The target is a cyclophilin-like domain-containing protein from Burkholderiaceae, possibly one domain of a longer chain. Its site combines a largely hydrophobic helical stretch near the N-terminus with a surface of strands and loops. The binder is an 86-residue, three-helix miniprotein.

Target sequence: MSVREFTRGLLLVAMLSLTFARTSAAGGETQSISAQTSSGGAGASGQMKIKVNVAGKELQATLADNPTARDFAALLPIRVSMDDLFGREKAGSLPRAISTGGPSSDVYQVGDIGYWSPRHDIAIYYRQDGEKIPSPGIIKIGDFDSGVAALNVPGSVEVSIKRVE

Starting binder: MSEELIERIREIFEELKEGAFSLGLSEEDLKELLEALKPAMKFANKLEKLDMPEEAKIQLADYIRDFYRELSRELERAERERRERQ

This is the structural model for those sequences.
Amino acid sequence: MSVREFTRGLLLVAMLSLTFARTSAAGGETQSISAQTSSGGAGASGQMKIKVNVAGKELQATLADNPTARDFAALLPIRVSMDDLFGREKAGSLPRAISTGGPSSDVYQVGDIGYWSPRHDIAIYYRQDGEKIPSPGIIKIGDFDSGVAALNVPGSVEVSIKRVE
Amino acid sequence: MSEELIERIREIFEELKEGAFSLGLSEEDLKELLEALKPAMKFANKLEKLDMPEEAKIQLADYIRDFYRELSRELERAERERRERQ
């Protein structure tokens, strides 16, 4: 048995074991709790901009207006080593957990900056692969004004992030 | 009950990580594992329709993402070492 066959078999067995061990009566519907929000217009003066340096290219992004994004801003400046995930996003750990008070989403757009709370990561989505984000989703903390394609490179990248004042 | 499922998920992924790294995987094997984790994540997303605890769904997704990152870092390390020997 090749290493290739062993590894694929082990992953499949792990997934099937979770399914078989948990087959139960016809499923209940998962309910999401809607957050009460007032729609705020974009473009109010005072929206915070950040600079994101990737491989010597300086890009600009705009922070979202929510508690998670504000808590992220309080960490700046930071330097983060960001790993590739699935050929669609770069992810890197923050120095600490931040607020989860922003709204969570299972979808993303290219250019989105999100917070993955289980590991305290930021994620930057540079390619749309048509797949959802698994539970608990990400909390959008910002989005790139332009240039996010600079992150479409193999492997890890070093990213420096600071506020624009 | 949900704590037992979460612990089993953790144990499975710790065993997979140990197995992957103890086997002395080649760059090609690492690439194959990374490609295999893409359909594993798609499968995990379909499991959200099953009546399983929300915390278990979160942990499964987080462990698949973490395993992908660990393998990707190992591939980069192996590629760097090969270049330095040349």

All structures and binding changes here are computed, not measured. Each variant edits the incumbent, the best binder so far.

## Variant 1

If p.Lys38Trp and p.Arg69Lys are the only differences from the incumbent, does predicted binding stay the same?

Yes, roughly, and the starting design remains the incumbent. In helix 2, Trp38 keeps lysine's contact with target Phe86 and also reaches Asp129 and Glu131. In helix 3, Lys69 retains arginine's salt bridge to target Asp121 but loses the one to Asp83. The binder shifts, and its Lys42 stops pairing with target Glu131. Gains and losses may cancel.

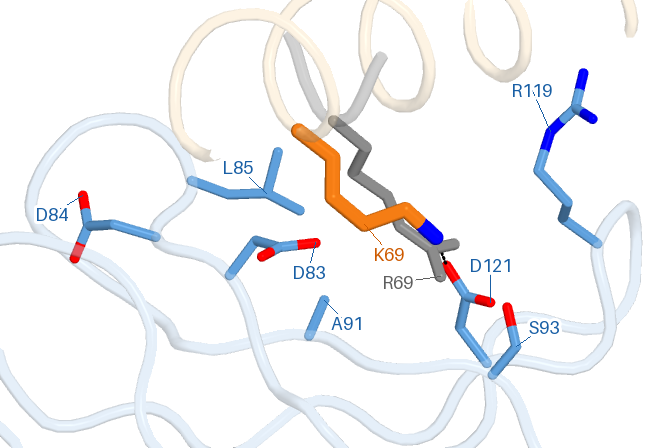
Close-up of p.Arg69Lys, with the old side chain gray, the new one orange and target residues, including Asp83 and Asp121, blue. Here and below, any dashes link polar atoms that lie close in one sampled model; the text follows the consensus of the predictions, so the two can differ.

## Variant 2

Does predicted binding rise after p.Lys42Gly, p.Ile58Gln and p.Asp66Ser?

No, it falls. Gly42 in helix 2 gives up the salt bridge to target Glu131. In helix 3, Ile58 lies against target Pro118, Ser135 and Pro136, whereas polar Gln58 meets only Pro136. Ser66 replaces a salt bridge to target Arg119 with a hydrogen bond. Lost charge pairing and thinner packing could each contribute.

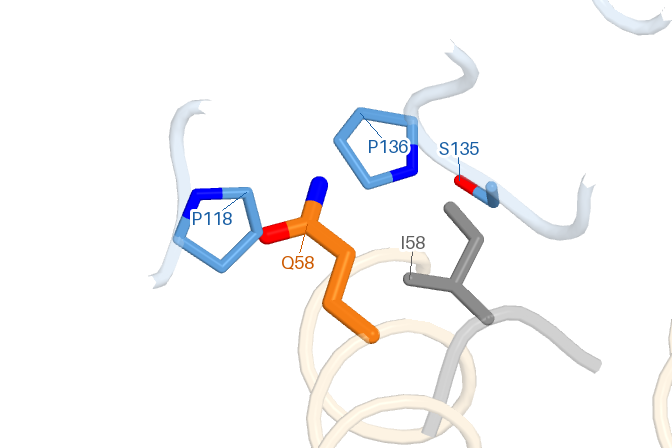
Close-up of p.Ile58Gln with target Pro118, Ser135 and Pro136.

## Variant 3

Do p.Leu16Tyr, p.Leu33Tyr and p.Tyr68Trp leave predicted binding better or worse than the incumbent's?

Worse. Tyr16 in helix 1 adds target Phe6 and Gly9 to leucine's contact with Leu10, while Tyr33 in helix 2 trades target Thr7 for Val3 and Phe6. Trp68 in helix 3 stays against target Leu85 and Phe86 and hydrogen-bonds to the Asp84 backbone. However, binder Ile9 and Ile12 leave target Leu18 and Ala14, suggesting that the bulkier rings together disturb the fit along the target helix.

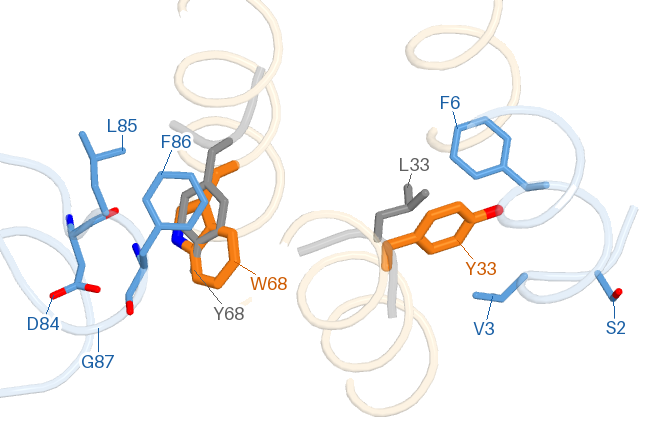
Close-up of p.Tyr68Trp and p.Leu33Tyr with target Val3, Phe6, Asp84, Leu85 and Phe86.

## Variant 4

Would predicted binding hold steady with p.Asn45Gly and p.Ala61Glu?

No, it would decrease. Asn45 in helix 2 touches target Pro134 and hydrogen-bonds to the Lys132 backbone, and glycine does neither. Glu61 in helix 3 keeps alanine's contact with target Pro134 and bonds to the Ser135 backbone, but loses Trp116. A charged group may suit this nonpolar spot poorly, and glycine can destabilize a helix, so either edit could be responsible.

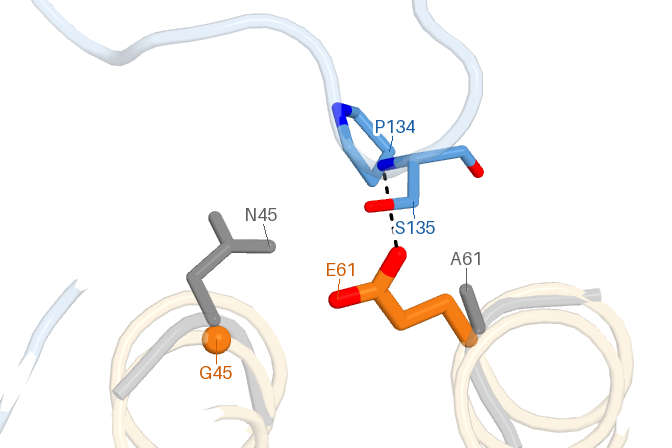
Close-up of p.Ala61Glu and p.Asn45Gly with target Pro134 and Ser135, the old binder laid onto the new pose.

## Variant 5

Is binding predicted to rise after p.Tyr68Met?

No, it falls. Tyr68 in helix 3 rests against target Leu85 and Phe86, but methionine reaches only Phe86. The binder also moves, losing contacts with target Ala14 and Leu18. Tyrosine's flat ring probably fills this spot better than a flexible chain. Tryptophan also appears in a weaker variant, though alongside other edits.

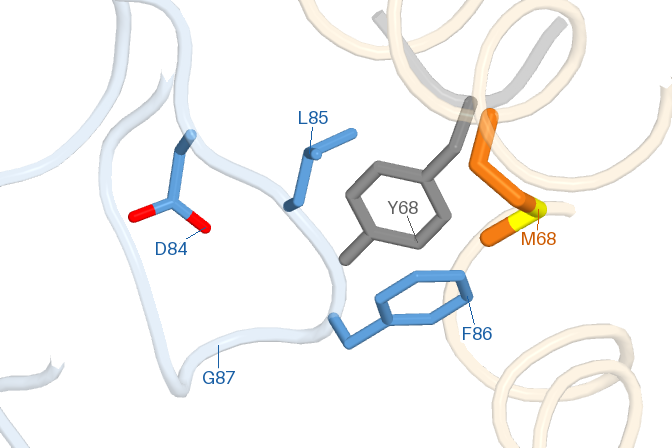
Close-up of p.Tyr68Met with target Leu85 and Phe86.

## Variant 6

Is predicted binding better or worse with p.Arg65Lys, p.Asp66Gln and p.Arg73Tyr?

Far worse. In the incumbent's helix 3, Arg65 lies against target Phe86 and Trp116 and pairs with Glu89, Asp66 pairs with target Arg119, and Arg73 with target Asp83. The variant cannot be placed reliably on the target, so its contacts are unknown. Neutralizing positions 66 and 73 while removing arginine's flat guanidinium group at 65 plausibly dismantles much of this charged network.

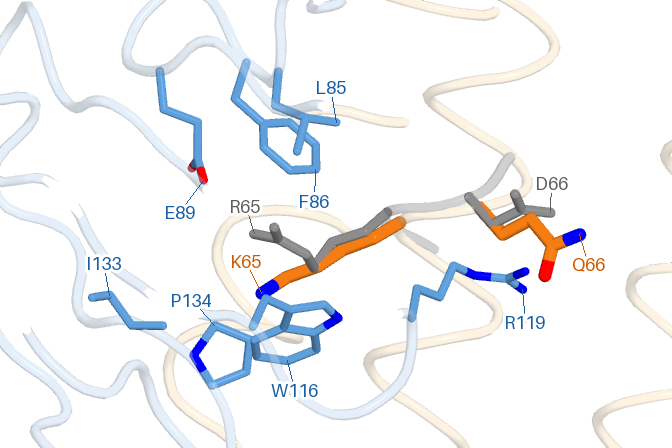
Close-up of p.Arg65Lys and p.Asp66Gln with target Phe86, Glu89, Trp116 and Arg119, the variant laid onto the earlier design's pose.

## Variant 7

If p.Glu32Arg and p.Arg69Glu are the only changes, does predicted binding stay the same?

No, it drops sharply. Arg32 in helix 2 loses glutamate's salt bridge to target Arg4 and touches Val3 instead. Glu69 puts negative charge beside target Asp83 and Asp121, the former partners of arginine, and helix 1 rearranges its contacts. Repulsion is a likely factor, consistent with positive lysine being tolerated at 69, although neither reversal is tested alone.

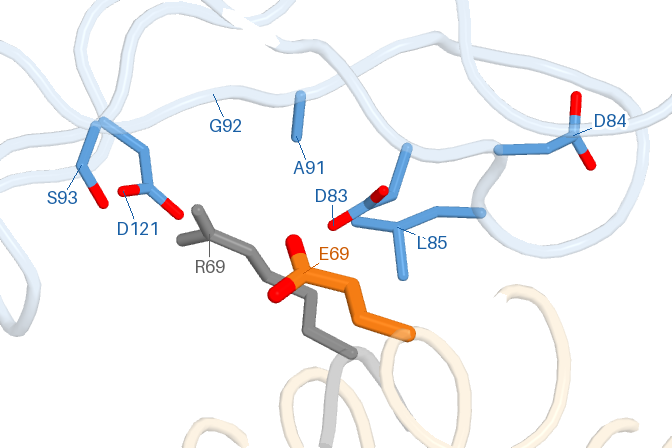
Close-up of p.Arg69Glu with target Asp83, Leu85 and Asp121.

## Variant 8

Does predicted binding rise after p.Leu25Pro and p.Ala36Asp?

Yes, it rises, and both edits enter the incumbent. Pro25, in the loop after helix 1, keeps leucine's contact with target Val3. In helix 2, Ala36 only grazes target Leu11, whereas Asp36 forms salt bridges with target Arg4 and Arg8. This charge match is the most visible explanation, though proline may also help by stiffening the loop.

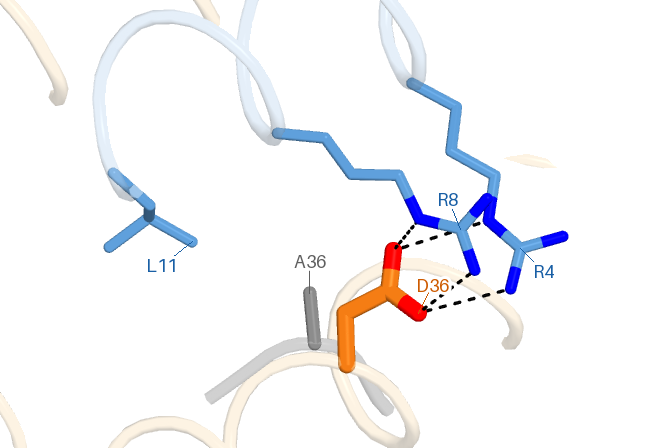
Close-up of p.Ala36Asp with target Arg4, Arg8 and Leu11.

## Variant 9

Do p.Asp51Leu and p.Glu54Asn make predicted binding better or worse?

Worse. Asp51, in the loop before helix 3, only brushes target Arg22, and leucine finds no lasting partner. Glu54 in helix 3 hydrogen-bonds to target Ser135, which the shorter asparagine hardly reaches. Losing that bond may matter, as may losing negative charge near target Arg22.

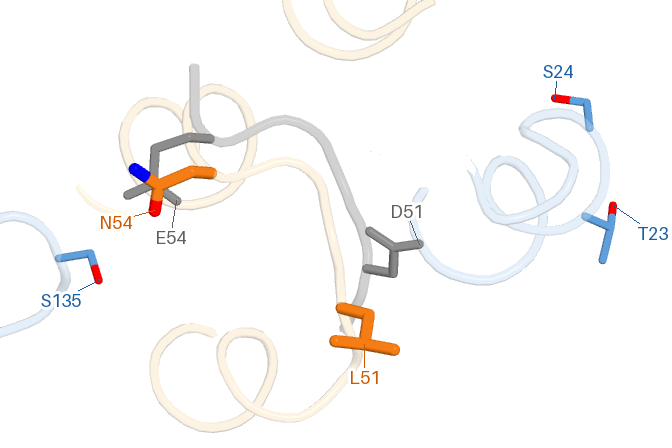
Close-up of p.Asp51Leu and p.Glu54Asn with target Thr23, Ser24 and Ser135.

## Variant 10

With p.Lys38Phe as the only edit, would predicted binding remain the same?

Yes, about the same, so Lys38 stays. Phenylalanine meets target Phe86 as lysine does, while binder Arg65 loses its contact with that ring and sits near the similarly charged target Arg88. As with tryptophan earlier, an aromatic side chain seems to offer no net advantage over lysine's hydrocarbon stem.

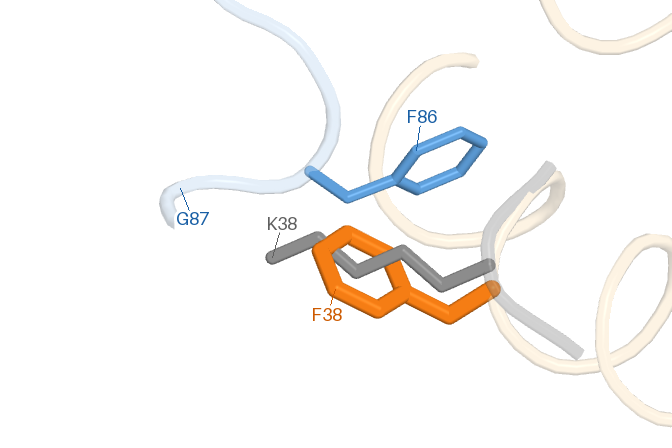
Close-up of p.Lys38Phe with target Phe86 and Gly87.

## Variant 11

Is binding expected to rise after p.Leu5Ile, p.Lys46Ala and p.Asp62Ala?

Yes, it rises, and all three edits are carried forward. In helix 1, Leu5 lies against target Leu18, while isoleucine only skims Leu18 and Ala21. Position 46 in helix 2 has no persistent partner before or after. In helix 3, Ala62 rests against target Trp116, surrendering aspartate's hydrogen bond to it, contact with Pro118 and salt bridge to Arg119.

These local changes do not explain the gain. The binder does resettle, with its Arg65 gaining a salt bridge to target Asp121 and its Arg69 a hydrogen bond to the target's Ala91 backbone. That may help, but no single edit can be credited.

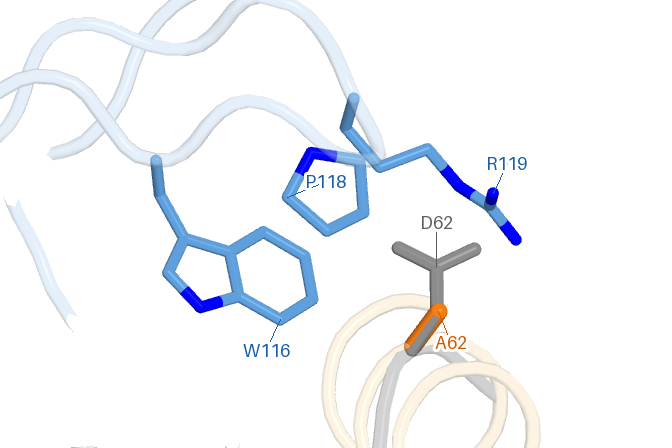
Close-up of p.Asp62Ala with target Trp116, Pro118 and Arg119.

## Variant 12

Does p.Leu33Lys leave predicted binding better or worse than the incumbent's?

Neither, as it looks about equal, and Leu33 stays. Leucine touches target Thr7, while lysine makes no consistent contact. Helix 1 also changes partners, leaving target Leu10, Ala14 and Leu18 for Phe6, Val13 and Phe20. The new contacts may compensate, suggesting that this surface allows more than one arrangement.

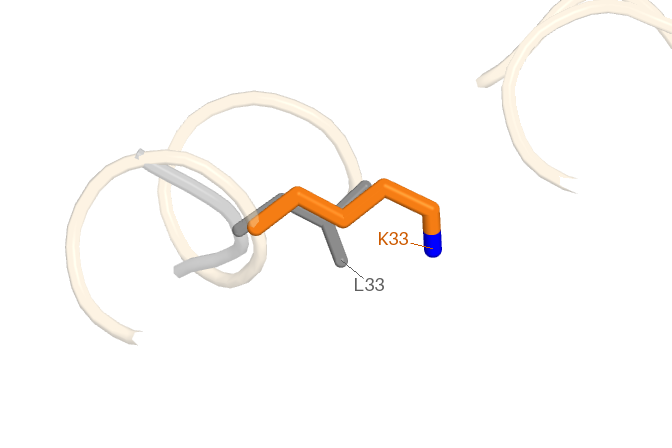
Close-up of p.Leu33Lys, the old binder laid onto the new pose, with no target residue near enough to draw.

## Variant 13

If p.Arg8Val is the only change, does predicted binding stay the same?

Yes, roughly, and the edit is not kept. The binder's Arg8, in helix 1, makes only glancing contact with target Ser17, and valine has no stable partner. Binder Asp29 loses touch with target Val3 at no evident cost. Position 8 appears to contribute little.

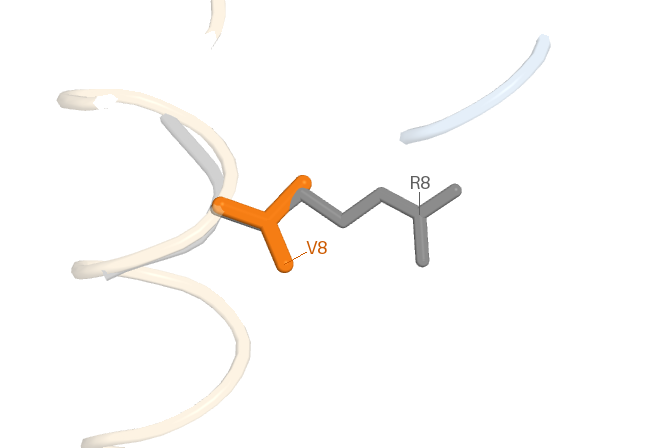
Close-up of p.Arg8Val, the old binder laid onto the new pose, with no target residue near enough to draw.

## Variant 14

Does predicted binding rise after p.Glu76Asp?

No, it stays about flat, and Glu76 remains. In helix 3, glutamate lies against target Gly155 and Ser156 and hydrogen-bonds to the serine's side chain and backbone. The shorter aspartate keeps only the backbone bond. That may suffice, or new contacts elsewhere, with target Met15, Leu18 and Ala21, may offset the loss.

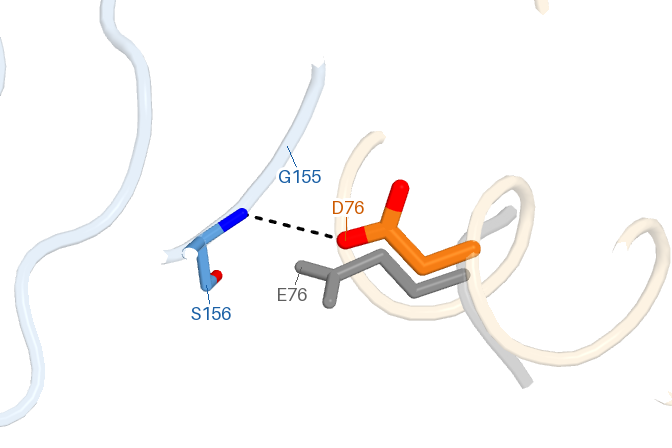
Close-up of p.Glu76Asp with target Gly155 and Ser156.

## Variant 15

Is predicted binding better or worse with p.Asn45Val?

Better, and this variant becomes the incumbent. Valine gives up asparagine's hydrogen bond to the target's Lys132 backbone but stays against Pro134. Binder Ile5 gains contact with target Ala21, and binder Ile12 with Leu10 and Val13. A nonpolar side chain beside the proline ring probably matters more than the hydrogen bond, which also fits the weaker variant in which glycine offers neither.

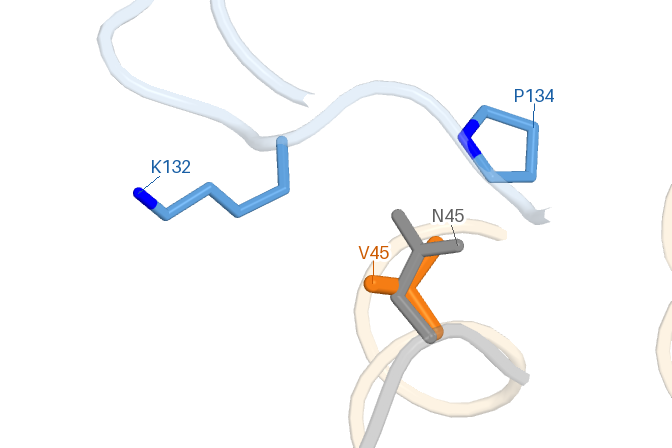
Close-up of p.Asn45Val with target Lys132 and Pro134.

## The resulting binder

Variant 15 is the best overall, with a confidently modelled interface and far better predicted binding than the start. It carries p.Leu5Ile, p.Leu25Pro, p.Ala36Asp, p.Asn45Val, p.Lys46Ala and p.Asp62Ala.

Final binder: MSEEIIERIREIFEELKEGAFSLGPSEEDLKELLEDLKPAMKFAVALEKLDMPEEAKIQLAAYIRDFYRELSRELERAERERRERQ

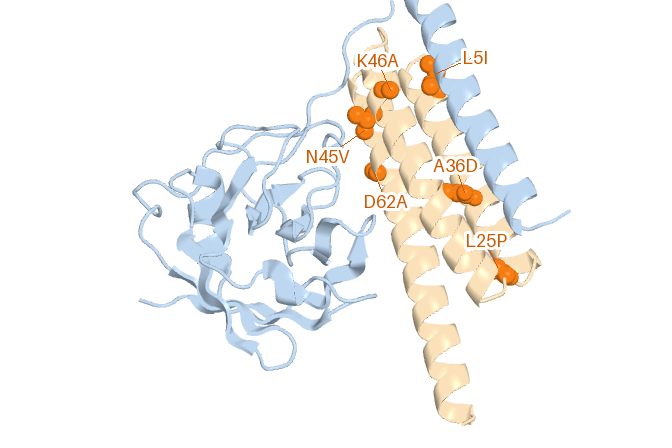
The whole final complex, with the target pale blue, the binder pale orange and side chains that differ from the start as orange spheres.

## What the target wants

Along the target's N-terminal helix, the predictions favor aliphatic binder residues such as Ile12, Leu16, Leu23 and Leu37, with acidic Glu32 facing target Arg4 and Asp36 facing target Arg4 and Arg8.

On the strands and loops, they favor binder Tyr68 against target Leu85 and Phe86, and modest nonpolar side chains at 45, 58, 61 and 62 around target Trp116, Pro118, Pro134 and Pro136. Positive binder residues at 65, 69 and 73 match target Glu89, Asp121 and Asp83. Binder Lys42, Glu54 and Asp66 complement target Glu131, Ser135 and Arg119, respectively. Binder positions 8, 33, 38 and 76 tolerate some change.

The predictions disfavor reversing the charges at 32 and 69, stripping charge from helix 3's network, adding several bulky rings at once, and putting methionine at 68. Most of these lessons rest on grouped edits, and only the preferences for Val45 over asparagine and Tyr68 over methionine are isolated.